# A nanobody against Hypoxic response protein 1

The starting design was a nanobody (VHH) that met Hypoxic response protein 1 with all three of its CDR loops. Every structure and binding effect described here was predicted by computation rather than measured.

Target sequence: MKVKDVMHKGTTCVEPSTSVREIAKRMREGDIGAIPVKADNRLVGIVTDRDITCRALADSGDLAKMTAKDVMTKDVVCCSPDDDIKVAIEAMEAKQIRRLPVTDSHKTMIGMLSLGDISHKVSKELSGEALRAVSGHHA

Starting design: QLQLVESGGGLVQAGGSMRLSCAASGTEFAFYMGWHRQAPGKQRELVAKIAYSHPTYDDSVKGRFTISRDNTKNTVYLQMNSLKVEDTAVYYCAAQGLMSNLFDYWGQGTQVTVSS

Predicted structure:
Amino acid sequence: MKVKDVMHKGTTCVEPSTSVREIAKRMREGDIGAIPVKADNRLVGIVTDRDITCRALADSGDLAKMTAKDVMTKDVVCCSPDDDIKVAIEAMEAKQIRRLPVTDSHKTMIGMLSLGDISHKVSKELSGEALRAVSGHHA
Amino acid sequence: QLQLVESGGGLVQAGGSMRLSCAASGTEFAFYMGWHRQAPGKQRELVAKIAYSHPTYDDSVKGRFTISRDNTKNTVYLQMNSLKVEDTAVYYCAAQGLMSNLFDYWGQGTQVTVSS
């Protein structure tokens, strides 16, 4: 089973200068917990609902001026649409992350793979592996 | 940024064995590491790649070559057994860094020559 068979296709991205408030609105309206950050048609980071909570709201600075660049996670592992789903699960476990951007051969972001996508579409054995990876993440 | 330093290579008789090593250094995480080879007059081709523990091999080397990785040292190895003259090539270490699913980082290459 390949990443492309499981992933959410398409991308909704923000720019590094996009305000935290606008990002939170997009998360709410799209019912999503993570939004990729793109500059010059390339992935430069990802903002999660946890990033906003822990980095924007906990900061004593001016929240109204905070942007994606200020709060985003920069250490982003990407996968190929042709990768085996087991490789993606291994990456999620090793990096203790729940989501992987999917990029094509031109470094264009074409989708997002989440543990939720895996759990929905794969067998109980593979869903058990994904649940173990999530249970290993500090939460 | 990643820098890849290869070691190993050289001359070996057909049927022999050789082990290549490649150490990655730098500030960037390497997701895939692997080996490509280029024979004279031919295009560079994937030999083997490995994520953390999941290897993938070209069909021409399955059962003869083994790729392995020490994630604490960020080092990848290629054990080449039952070598054939057709395995003669420059072998390149390669790595996939962050923000991309492409092999963007390359070593200088090491010559492997298999004599009959």
């Amino acid at each position: 089973m390949k990443v492309k068979d499981v992933m959410h296709k398409g991308t909704t991205c923000v720019e590094p200068s996009t305000s935290v408030r606008e990002i939170a609105k997009r998360m709410r309206e799209g019912d999503i917990g993570a939004i990729p950050v793109k500059a010059d048609n390339r992935l430069v980071g990802i903002v999660t609902d946890r990033d906003i909570t822990c980095r924007a709201l906990a900061d004593s600075g001016d929240l109204a001026k905070m942007t994606a660049k200020d709060v985003m996670t920069k250490d982003v592992v990407c996968c190929s649409p042709d990768d085996d789903i087991k490789v993606a699960i291994e990456a999620m476990e090793a990096k203790q992350i729940r989501r992987l951007p999917v990029t094509d051969s031109h470094k264009t972001m074409i989708g997002m793979l989440s543990l939720g996508d895996i759990s929905h579409k794969v067998s109980k054995e593979l869903s058990g592996e994904a649940l173990r990876a999530v249970s290993g993440h500090h939460a | 940024q990643l820098q890849l330093v290869e070691s190993g290579g050289g001359l070996v008789q057909a049927g022999g064995s050789m082990r290549l090593s490649c150490a990655a250094s730098g500030t960037e995480f390497a997701f895939y590491m692997g080996w490509h080879r280029q024979a004279p007059g031919k295009q560079r081709e994937l030999v083997a790649k490995i994520a953390y523990s999941h290897p993938t091999y070209d069909d021409s080397v399955k059962g003869r070559f083994t790729i392995s990785r020490d994630n604490t040292k960020n080092t990848v190895y290629l054990q080449m057994n039952s070598l054939k003259v057709e395995d003669t090539a420059v072998y390149y270490c390669a790595a996939q860094g962050l923000m991309s699913n492409l092999f963007d980082y390359w070593g200088q290459g090491t010559q492997v020559t298999v004599s009959s």

Residues are numbered sequentially along each chain, without an antibody numbering scheme. CDR1 and CDR2 laid aromatic side chains against target V77 and a helical face bearing V87, E90, A91, A94 and K95. CDR3 followed the target loop from D75 to S80, reached the strand residues L43, V44 and T103, and formed a salt bridge between binder D104 and target K107. Each trial altered the best design so far, called the parent.

## Trial 1: M99L

Binder M99, in CDR3, rested against target L43, V44 and V76 and shared a backbone hydrogen bond with V76. Judged against the parent, M99L conferred improved predicted binding and was kept.

Leucine preserved those contacts, while binder F31 gained target E90 and binder L98 lost target V77. A branched, less flexible side chain may have fitted this aliphatic patch at a lower entropic cost.

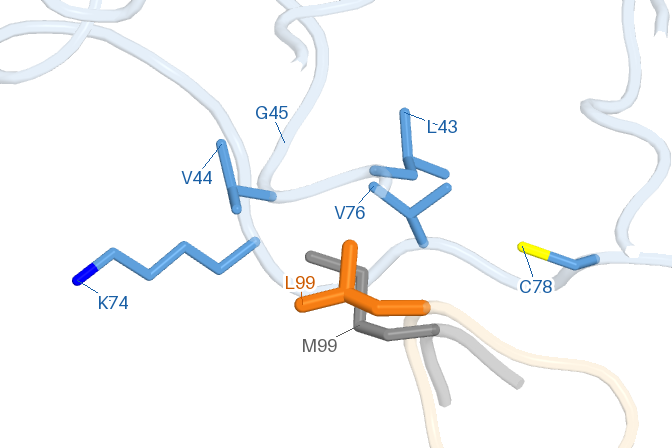
M99L beside target L43, V44 and V76, with the old side chain gray, the new one orange and target residues blue. Throughout, dashed lines are the polar contacts of just the one model drawn; some don't hold up in repeat predictions, and the text doesn't count them.

## Trial 2: L98H

In CDR3, L98 touched target D75 and V76. The L98H variant's predicted affinity was lower than the parent's, so leucine stayed.

Histidine hydrogen-bonded to D75 but left V76, and binder Y52 lost a backbone hydrogen bond to target E90. The new polar bond apparently did not repay those losses.

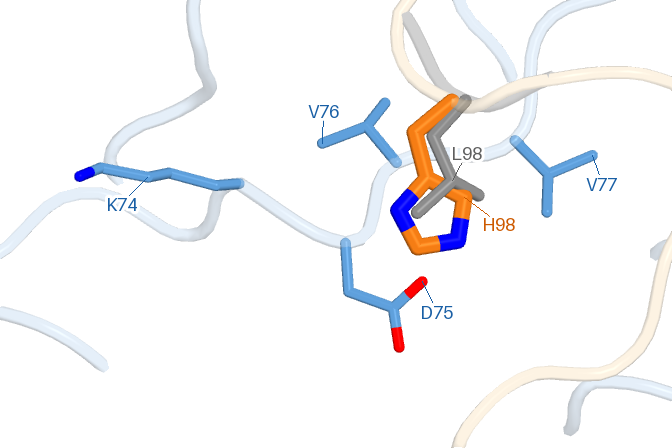
L98H beside target D75, V76 and V77.

## Trial 3: N101S

CDR3 residue N101 lay against target C79 and S80, hydrogen-bonding to T103 and the C79 backbone. The computed outcome of N101S for engagement of the target was an improvement, and the change was carried forward.

Serine held the packing and the T103 bonds but gave up the bond to C79. Binder L98 regained target V77, while binder F31 and Y52 each lost an interaction with target E90. A short hydroxyl side chain probably sat more easily in this confined spot.

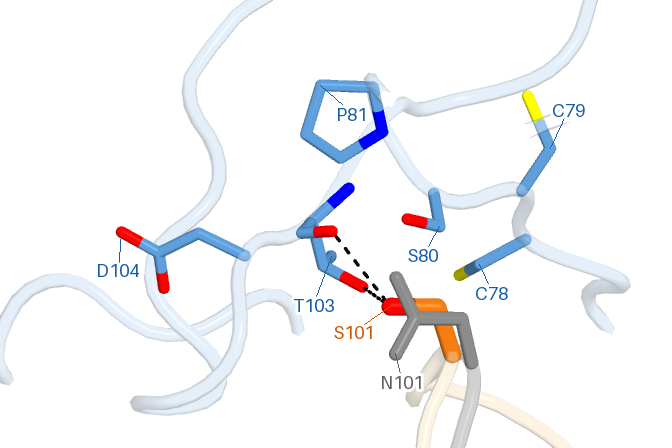
N101S beside target C79, S80 and T103.

## Trial 4: Y52R

In CDR2, Y52 covered E90, A91 and A94 of the target helix. Modelled binding after Y52R was greatly reduced, and the parent stood.

Arginine touched A94 and bonded to E90 through its backbone, but formed no salt bridge. Losing the ring's broad cover of the helix may have been costly in this parent.

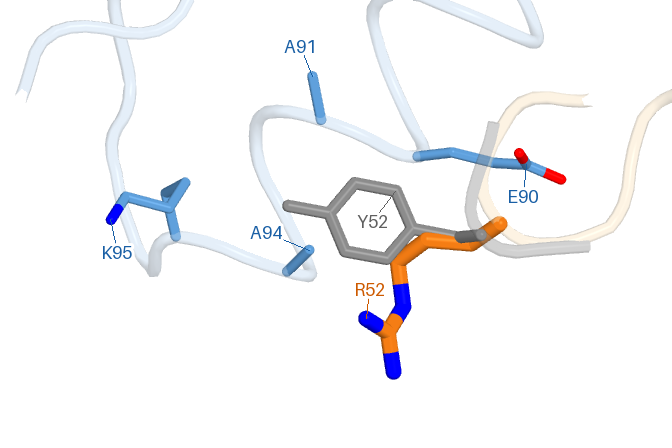
Y52R beside target E90, A91 and A94.

## Trial 5: Y52F/L99F

This pair removed the hydroxyl of binder Y52, on the target helix, and put a ring in place of binder L99, against target L43, V44 and V76. When the binder took on Y52F/L99F, the predicted result was a large loss of binding, and neither change was kept.

The variant could not be placed reliably, so its contacts were unknown. Phenylalanine may have crowded the aliphatic patch, but the two changes could not be separated.

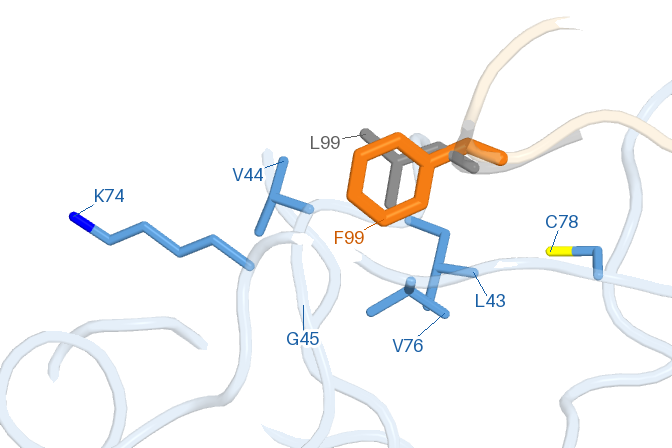
L99F beside target L43, V44 and V76.

## Trial 6: L99G/S101R

Within CDR3, L99 occupied the aliphatic patch, and S101 lay against target C79 and S80 while bonding to T103. Relative to the parent, L99G/S101R sharply diminished predicted binding and was dropped.

No dependable complex emerged. Glycine would remove hydrophobic packing, and arginine would bring bulk and charge to a small site; either or both could have been responsible.

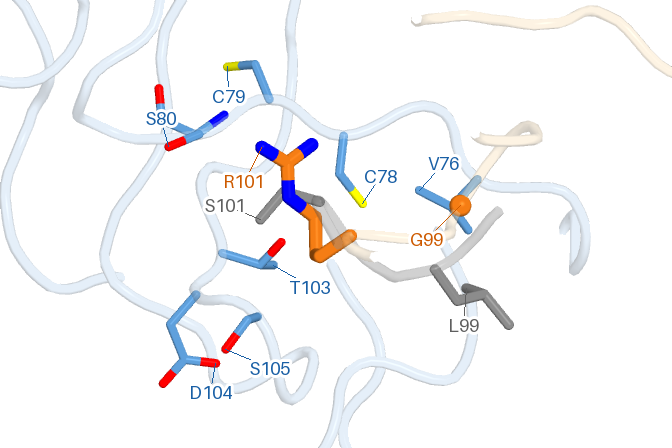
L99G/S101R beside target V76, C79, S80 and T103.

## Trial 7: L99W

Here binder L99 alone was replaced, at its contact with target L43, V44 and V76. The L99W variant's computed affinity was far lower than the parent's, and leucine remained.

Its position on the target was uncertain. The indole was plausibly too large for a patch that had accepted methionine and leucine.

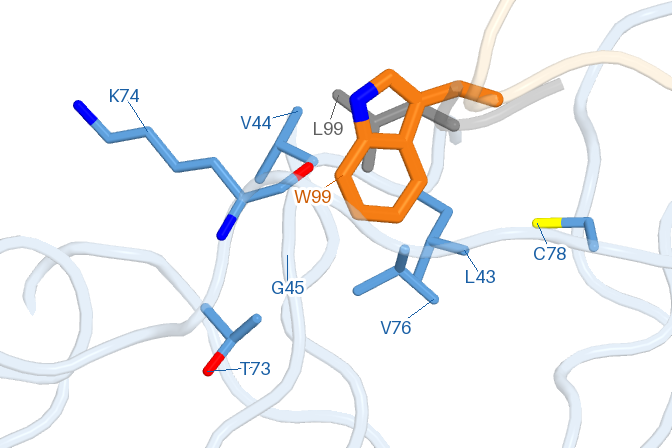
L99W beside target L43, V44 and V76.

## Trial 8: Y32R/Y52R

In CDR1, Y32 hydrogen-bonded to target D83 and touched V87, while Y52 in CDR2 covered target E90, A91 and A94. The predicted outcome of Y32R/Y52R was an improvement in binding, and this variant became the parent.

R32 formed a salt bridge with D83, and R52 lay along E90 and A94, its backbone bonding to E90. Binder F31 and A51 picked up target E90 and V87, respectively. Since Y52R alone had fared badly, Y32R made the difference in that background, probably by anchoring CDR1 to the acidic D83. Whether R52 added anything was unresolved, because Y32R was never tried alone.

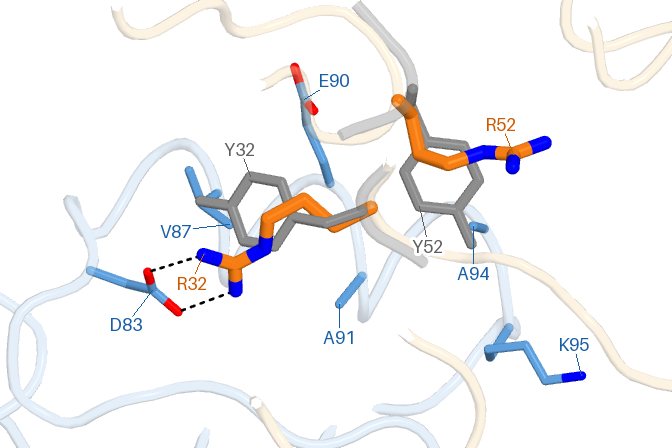
Y32R/Y52R beside target D83, V87, E90 and A94.

## Trial 9: S53R

CDR2 residue S53 hydrogen-bonded to target E90 through both backbone and side chain. Predicted binding after S53R was essentially unchanged, and serine was retained.

Arginine kept the backbone bond, leaned on E90 and formed a salt bridge with target E93. That gain may simply have offset the lost hydroxyl bond.

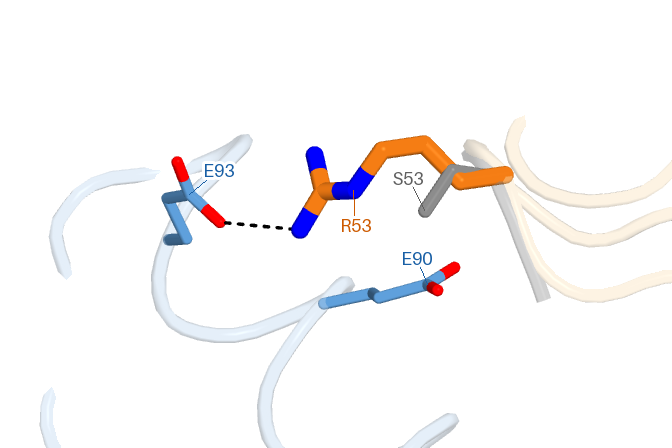
S53R beside target E90 and E93.

## Trial 10: F31R

The ring of F31, in CDR1, sat among target V77, V87, E90 and A91. Giving the binder F31R led to a severe loss of modelled binding, so the change was discarded.

The variant had no well-defined placement. A charged group was probably ill suited to this mostly nonpolar site, despite the acidic residues nearby.

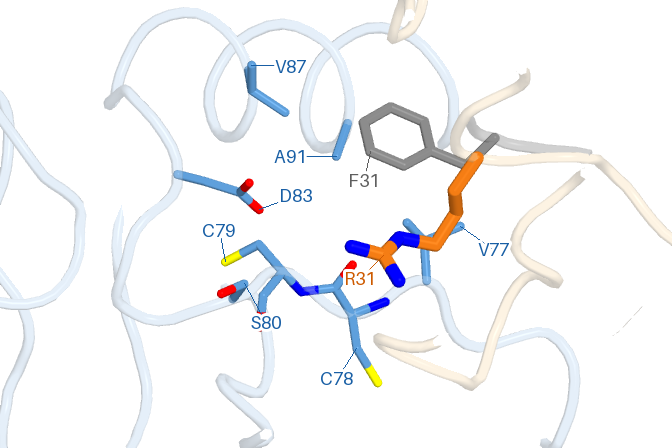
F31R laid onto the parent's pose, beside target V77, D83, V87 and A91.

## Trial 11: S101Y

Binder S101 now nestled against target C78, C79 and S80, still bonded to T103. Compared with the parent, S101Y conferred much weaker predicted binding and was not adopted.

No contacts could be assigned with confidence. Tyrosine also offers a hydroxyl, but its ring likely could not fit where asparagine and serine had.

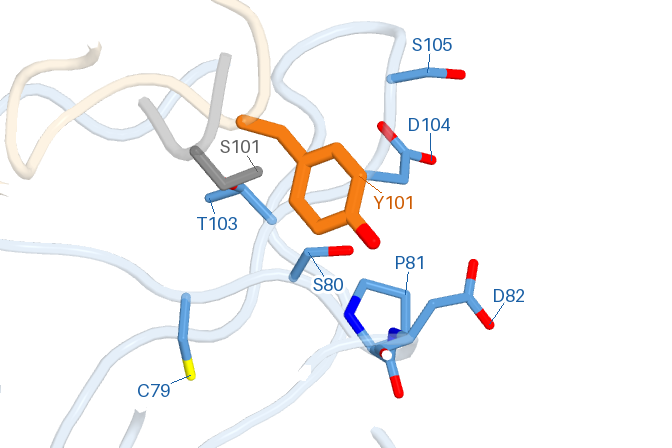
S101Y laid onto the parent's pose, beside target C79, S80 and T103.

## Trial 12: L98P

Binder L98 ran along the target loop residues D75, V76 and V77. The L98P variant's expected affinity was about the same as that of the parent, which stayed in place.

Proline held D75 and V76 but not V77. This suggested that the V77 contact mattered little here and that CDR3 tolerated a constrained backbone at this point.

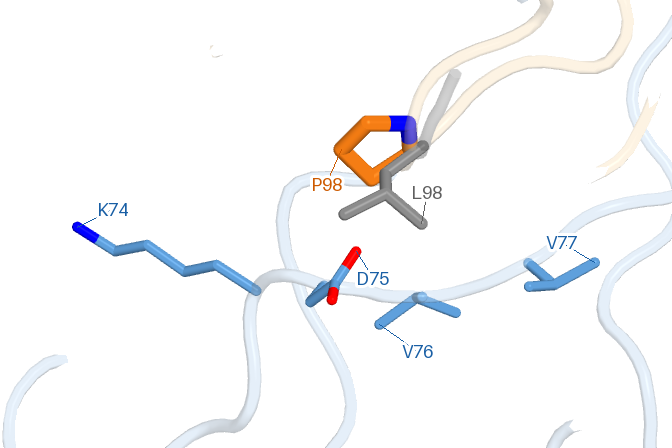
L98P beside target D75, V76 and V77.

## Trial 13: L98V

The same leucine, on target D75, V76 and V77, was next shortened to valine. The computed outcome of L98V was no appreciable change in binding, and leucine again stayed.

Valine also touched only D75 and V76. The three nonpolar residues tried here all reached V76 whereas histidine did not, so that contact may have mattered more than side-chain length.

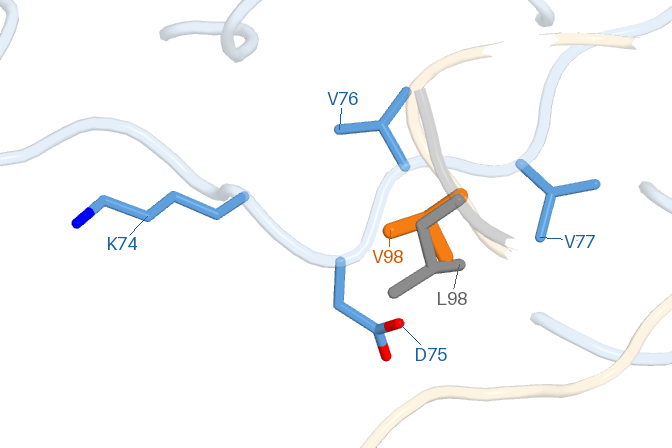
L98V beside target D75, V76 and V77.

## Trial 14: F31G

This change removed the binder side chain lying between target V77 and the helix residues V87, E90 and A91. Predicted binding after F31G fell steeply, and phenylalanine was kept.

No trustworthy bound arrangement was found. Together with F31R, the result implied that the ring's hydrophobic bulk was central to the interface.

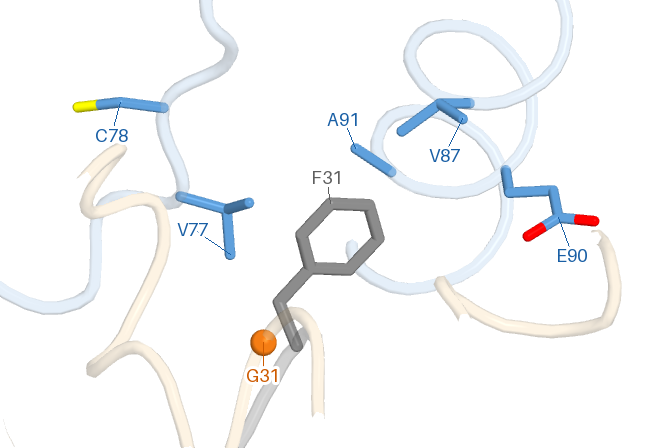
F31G laid onto the parent's pose, beside target V77, V87, E90 and A91.

## Trial 15: R32Y/A51I

R32 in CDR1 was paired with target D83, and A51 in CDR2 touched target V87. With R32Y/A51I, the result was a large predicted loss of binding, and the parent was retained.

Tyrosine replaced the salt bridge with hydrogen bonds to target D83 and the S80 backbone, while isoleucine still touched V87. Binder F29 left target V77, and binder R52 and H54 lost their backbone bonds to target E90, although H54 gained a side-chain bond to it. The loss echoed trial 4, which also combined Y32 with R52, but the bulk of isoleucine may have contributed.

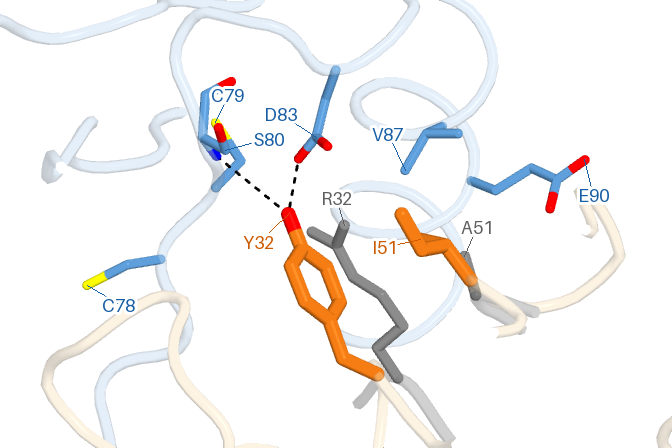
R32Y/A51I beside target S80, D83, V87 and E90.

## The final design and the target's preferences

The best design carried Y32R/Y52R/M99L/N101S. It was predicted to bind far better than the start, with a confidently modelled interface.

Final design: QLQLVESGGGLVQAGGSMRLSCAASGTEFAFRMGWHRQAPGKQRELVAKIARSHPTYDDSVKGRFTISRDNTKNTVYLQMNSLKVEDTAVYYCAAQGLLSSLFDYWGQGTQVTVSS

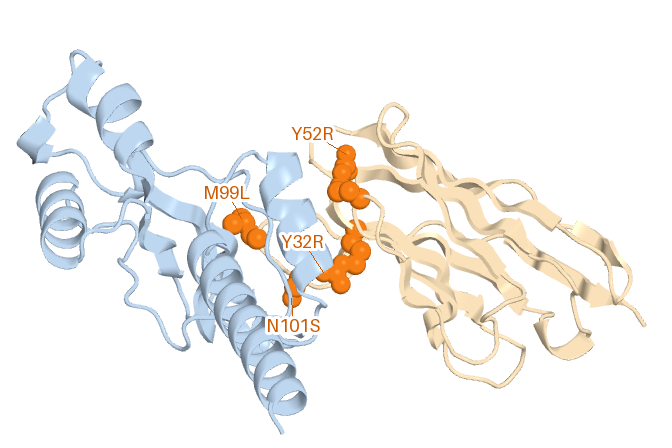
The final complex, with the target pale blue, the binder pale orange and the side chains changed from the start as orange spheres.

The predictions favored two hydrophobic anchors on the binder: phenylalanine at 31, between target V77 and the helix, and leucine at 99, on target L43, V44 and V76. They also favored a small polar residue at 101, bonding to target T103, and a positive charge at 32, facing target D83. Arginine at 52 fared well only alongside arginine at 32. Binder position 98 accepted leucine, valine or proline, and 53 accepted serine or arginine.

The predictions argued against arginine or glycine at 31, large rings at 99 or 101, histidine at 98, and R52 paired with Y32. On this target, positive charge appeared useful where it met a carboxylate without displacing a hydrophobic anchor.